Researcher: The starting design is a nanobody against a copper(I)-binding protein from Gammaproteobacteria.

The target sequence is: MGKNIAKSFVLAAALGCSLSLTHGMAAEVHLAEAAKGAYAATQGNLGITTPWSRAVPPTAHTGALFVSIRNQGAQDFLVAAHAEIADTVELHTHVHADGLMKMQQVEQVEVPAGGTLELAPGSYHIMLIGLREPLREGMRFPVRLDFAASGSVELEAEVRSMDAGTGAEHSQHAHH

The nanobody sequence is: EVQLVESGGGLVQAGGSLRLSCVASGIALSPELLAWYRQPPGNERDWVATIFGTRISYADSVKGRFTVSRDNAKNTLYLQMNSLEPEDTATYYCWDLFIDIWGQGTLVTVSS

How does it sit?

Modeller: All structures and effects here are computed, by comparing predicted interfaces, rather than measured. Numbering is sequential along each chain, with no antibody scheme.

In the binder's CDR1, G26 and A28 form backbone hydrogen bonds with target strand residue M101. In CDR2, F52 lies against target T62 and M127. In CDR3, F98 nestles among target A64, M103, H125 and M127, while D100 forms a salt bridge with target R54.

Researcher: What does the swap A28S do in the binder's CDR1?

Modeller: Predicted affinity is essentially unchanged, so the starting design remains the baseline. Serine keeps the backbone bond to target M101 and adds contact with L100, while binder W95 loses target M162. Either small side chain seems acceptable.

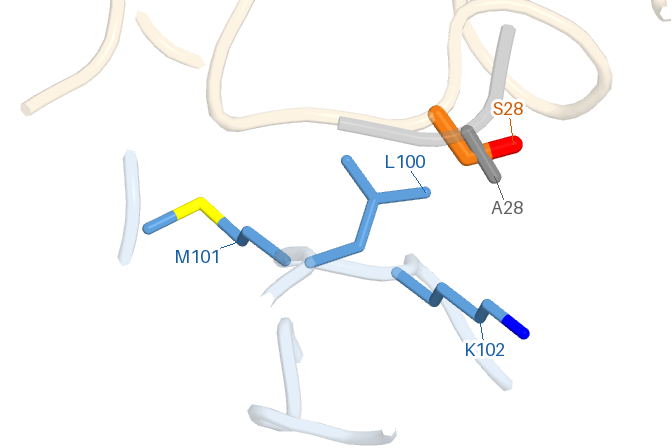
A28S beside target L100, M101 and K102, with the old side chain gray, the new one orange and target residues blue. Only one of the repeated predictions is pictured each time, with dashes for its possible hydrogen bonds; the description keeps to bonds found in a majority of the models.

Researcher: And I27K in CDR1, with F98P and I99R in CDR3?

Modeller: That candidate shows a large predicted loss. The original side chains meet target residues including M101, M103 and H94, whereas the variant cannot be placed reliably. Charges and a proline may disrupt that packing, but no single swap can be blamed.

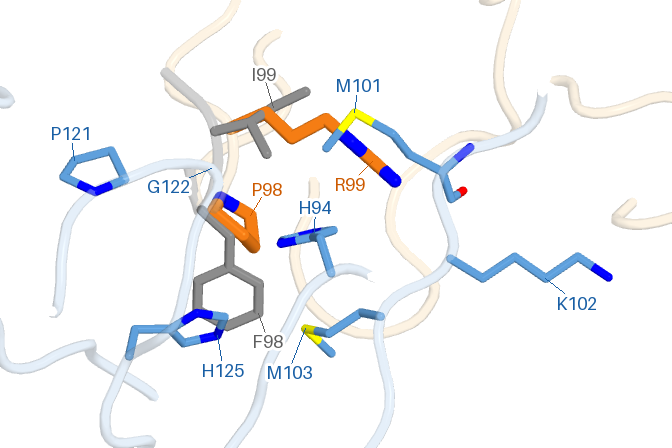
F98P and I99R, laid onto the earlier design's pose, near target H94, M103, G122 and H125.

Researcher: What about D100N in CDR3?

Modeller: It is expected to leave affinity about the same, and the baseline stays. Asparagine gives up the salt bridge to target R54 and contact with P121, but still rests against R54 and reaches target T166. The charge appears dispensable, perhaps helped by new contacts elsewhere.

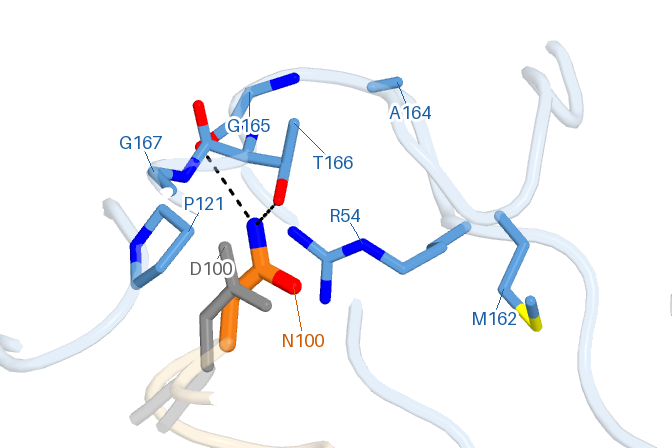
D100N with target R54, P121, M162 and T166.

Researcher: How does L33F in CDR1 fare?

Modeller: It brings a large predicted gain and becomes the baseline. Leucine touches target T62, while phenylalanine also reaches P57 and A60. The pose shifts, bringing binder L97 against target G63 and A64, and binder F98 against T62, although binder S57 loses its hydrogen bond to target T59. The broader ring probably fills space along this loop that leucine leaves open.

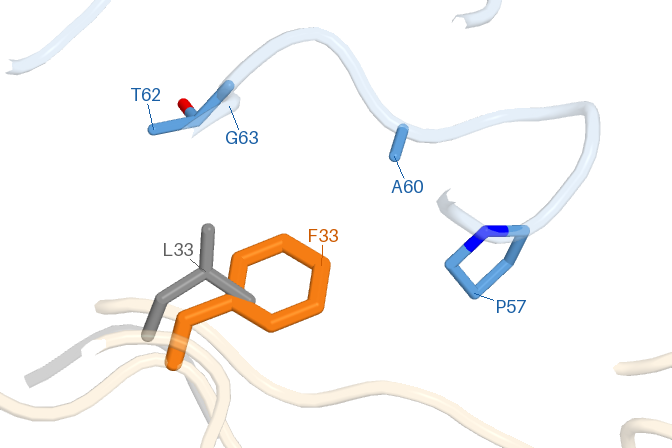
L33F with target P57, A60, T62 and G63.

Researcher: With F33 in place, what does A28T do?

Modeller: It is expected to reduce affinity sharply. The backbone bond to target M101 survives and threonine touches K102, but the pose moves: binder P31 leaves target M103, and binder E32 loses its hydrogen bond to target H94. Given that serine is tolerated in the starting design, threonine's branching is a likelier problem than its hydroxyl.

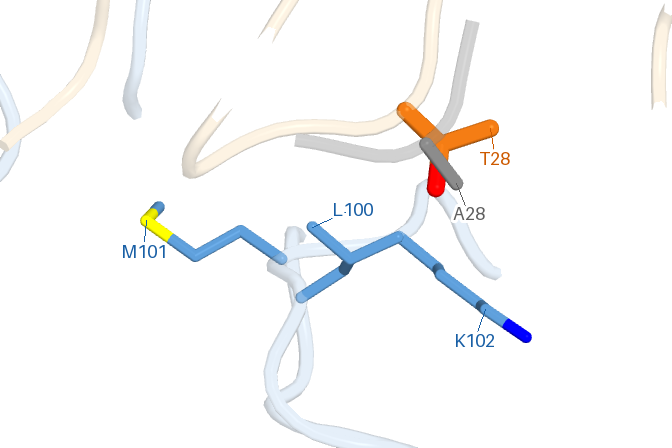
A28T beside target L100, M101 and K102.

Researcher: And F98D in CDR3?

Modeller: The predicted loss is large. Phenylalanine sits among target T62, A64, M103, H125 and M127; with aspartate, no dependable pose emerges. This largely nonpolar pocket probably offers little compensation for burying a charge.

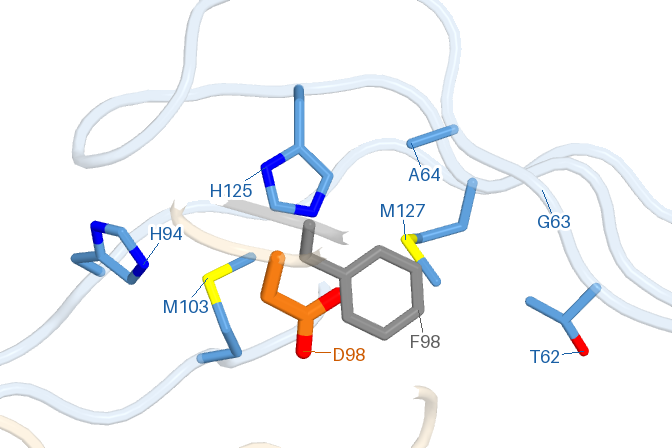
F98D among target T62, A64, M103, H125 and M127.

Researcher: What happens with F52L in CDR2?

Modeller: Expected affinity falls steeply. Both side chains touch target T62, but with leucine, binder F33 loses target P57 and binder F98 loses T62. The ring at 52 may help hold the other aromatic residues in place.

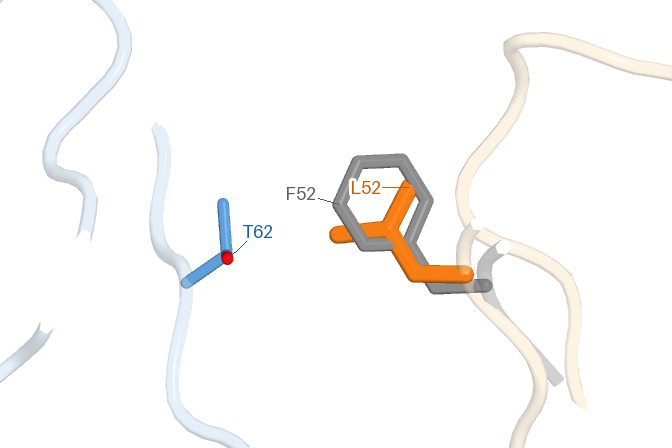
F52L beside target T62.

Researcher: How about I99T in CDR3?

Modeller: This swap is expected to enhance affinity, and it joins F33 in the baseline. Isoleucine contacts target H94 and G122, while threonine keeps only G122. A smaller, more polar residue may suit this spot, though the contacts alone do not explain the gain.

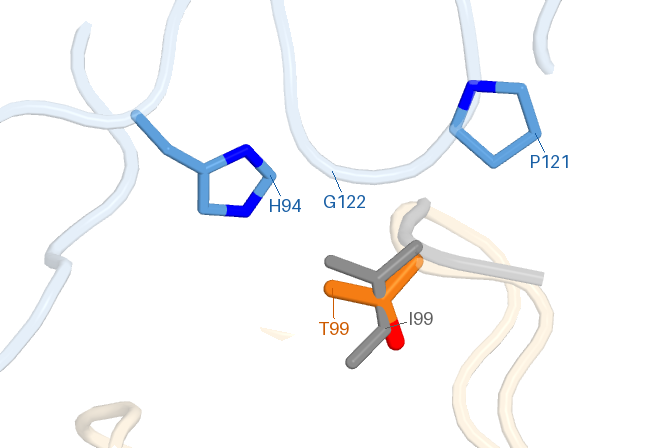
I99T with target H94, P121 and G122.

Researcher: What does F98Y do?

Modeller: It gives a large predicted loss. Tyrosine retains the backbone bond to target G122 and most of the pocket contacts, but loses target T62, while neighbouring binder L97 loses target V56. The pocket may be unable to accommodate the hydroxyl without disturbing CDR3.

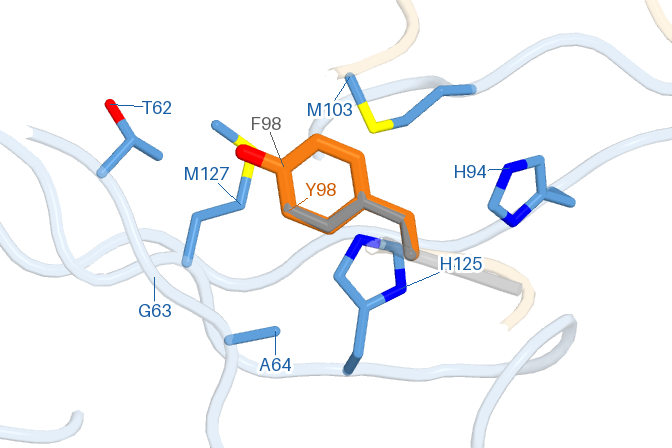
F98Y among target T62, A64, M103, H125 and M127.

Researcher: And L97P, next door in CDR3?

Modeller: Affinity is expected to drop greatly. Leucine lies against target V56, G63 and A64, whereas the proline candidate has no reliable placement. Proline shortens the nonpolar side chain and constrains the backbone beside binder F98, and either change could matter.

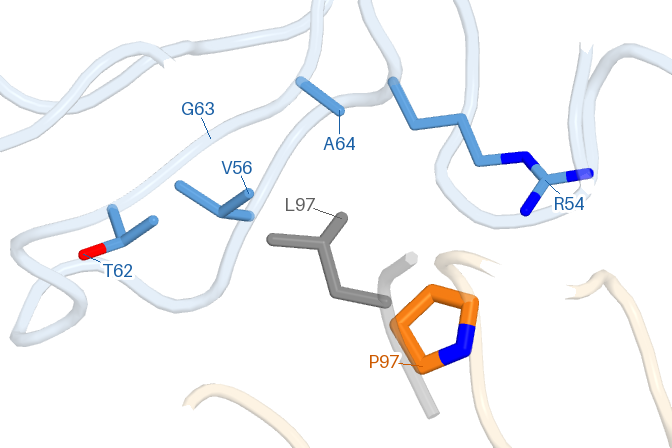
L97P with target R54, V56, G63 and A64.

Researcher: Back in CDR1, what about I27H?

Modeller: A large predicted loss follows. In the baseline, isoleucine touches target H94 and M101; with histidine, the pose becomes uncertain. A polar ring is plausibly a poor substitute for an aliphatic group against that methionine.

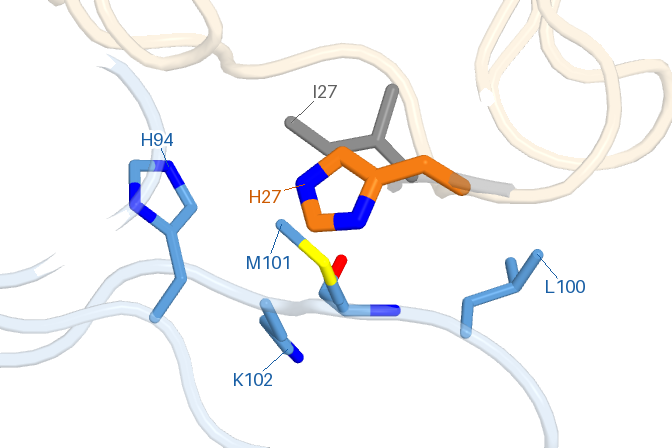
I27H, laid onto the earlier design's pose, near target H94, L100, M101 and K102.

Researcher: What comes of combining P31K in CDR1 with F98M and D100E in CDR3?

Modeller: Together they are expected to reduce affinity markedly. Lysine only grazes target M103, where proline sits snugly. Methionine occupies the F98 pocket, trading target T62 for F66, and glutamate preserves the salt bridge to target R54. The pose shifts, and binder F33 loses target P57 while gaining other neighbours. The swaps' individual effects cannot be separated.

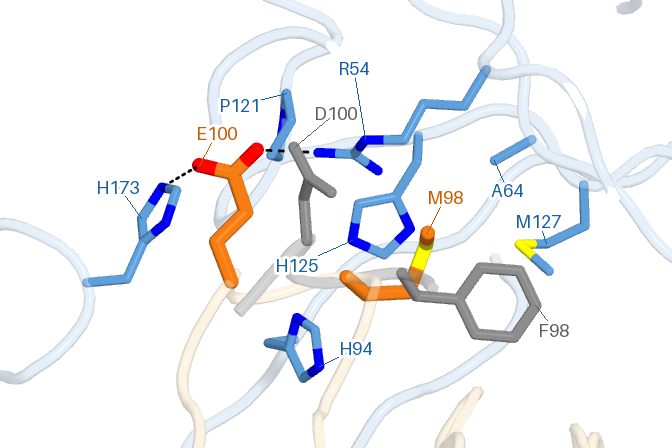
F98M and D100E with target R54, A64, P121, H125 and M127.

Researcher: And T99G in CDR3?

Modeller: The prediction is a large loss. Threonine rests on target G122, whereas glycine scarcely reaches H94, P121 or G122. Removing the side chain probably costs packing and loosens the loop, so smaller helps only up to a point.

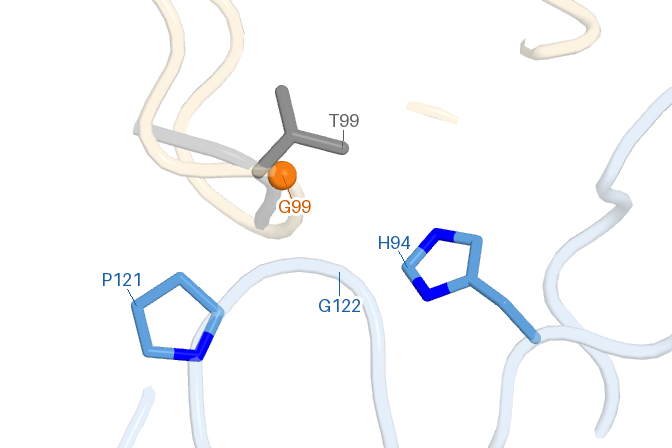
T99G beside target H94, P121 and G122.

Researcher: How does P31D in CDR1 do with T50D and S57G in CDR2?

Modeller: The candidate yields a predicted gain, and all three swaps enter the baseline. D31 maintains contact with target M103, D50 settles against target P57 where threonine only brushes it, and position 57 stays marginal to target T59. Binder R55 gains a hydrogen bond to target H61, but that also appears with F98Y and T99G, so it is no guarantee of improvement. No individual swap can take the credit.

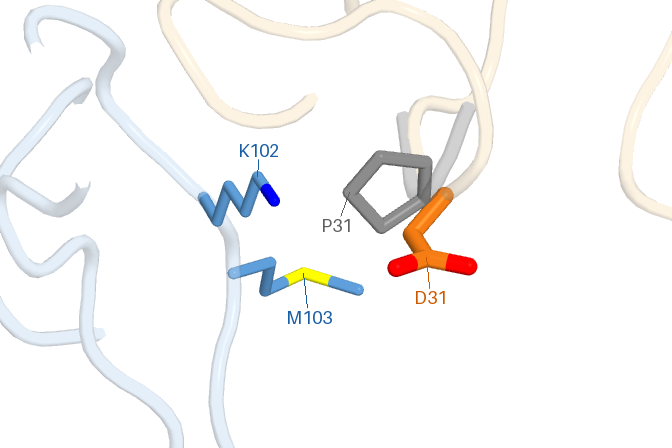
P31D beside target K102 and M103.

Researcher: What does G57F do from there?

Modeller: It is expected to reduce affinity, so glycine stays. The ring makes real contact with target T59, which glycine hardly meets, so the contacts do not explain the loss. Extra packing need not be an improvement.

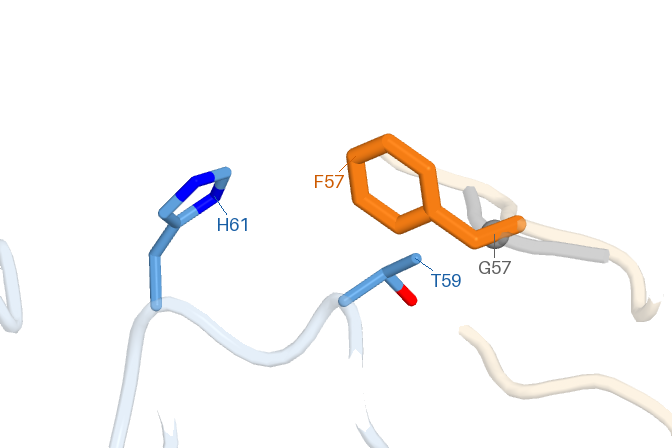
G57F beside target T59 and H61.

Researcher: Which design is best overall?

Modeller: The one carrying P31D, L33F, T50D, S57G and I99T, with a confidently modelled interface and a large predicted gain over the start.

Its sequence is: EVQLVESGGGLVQAGGSLRLSCVASGIALSDEFLAWYRQPPGNERDWVADIFGTRIGYADSVKGRFTVSRDNAKNTLYLQMNSLEPEDTATYYCWDLFTDIWGQGTLVTVSS

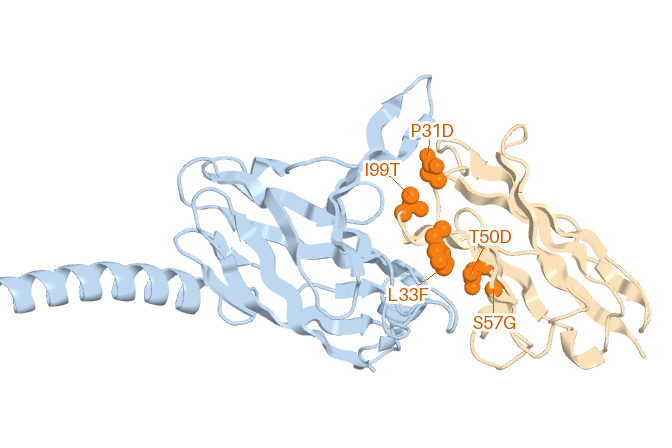
The whole final complex, with the target pale blue, the binder pale orange and side chains that differ from the start as orange spheres.

Researcher: What does this target want from a binder?

Modeller: The predictions favor phenylalanines at binder positions 33, 52 and 98, gathered around target T62, with F98 extending toward target M103, H125 and M127. They also favor aliphatic side chains at binder 27 and 97, a small unbranched residue at 28 where the backbone pairs with target M101, and threonine over isoleucine or glycine at 99. Binder D31, D50 and G57 are supported only as a set, and position 100 tolerates aspartate or asparagine in the starting design.

The swaps to avoid, by these predictions, are aspartate or tyrosine at 98, proline at 97, leucine at 52, histidine at 27, threonine at 28 and a bulky ring at 57.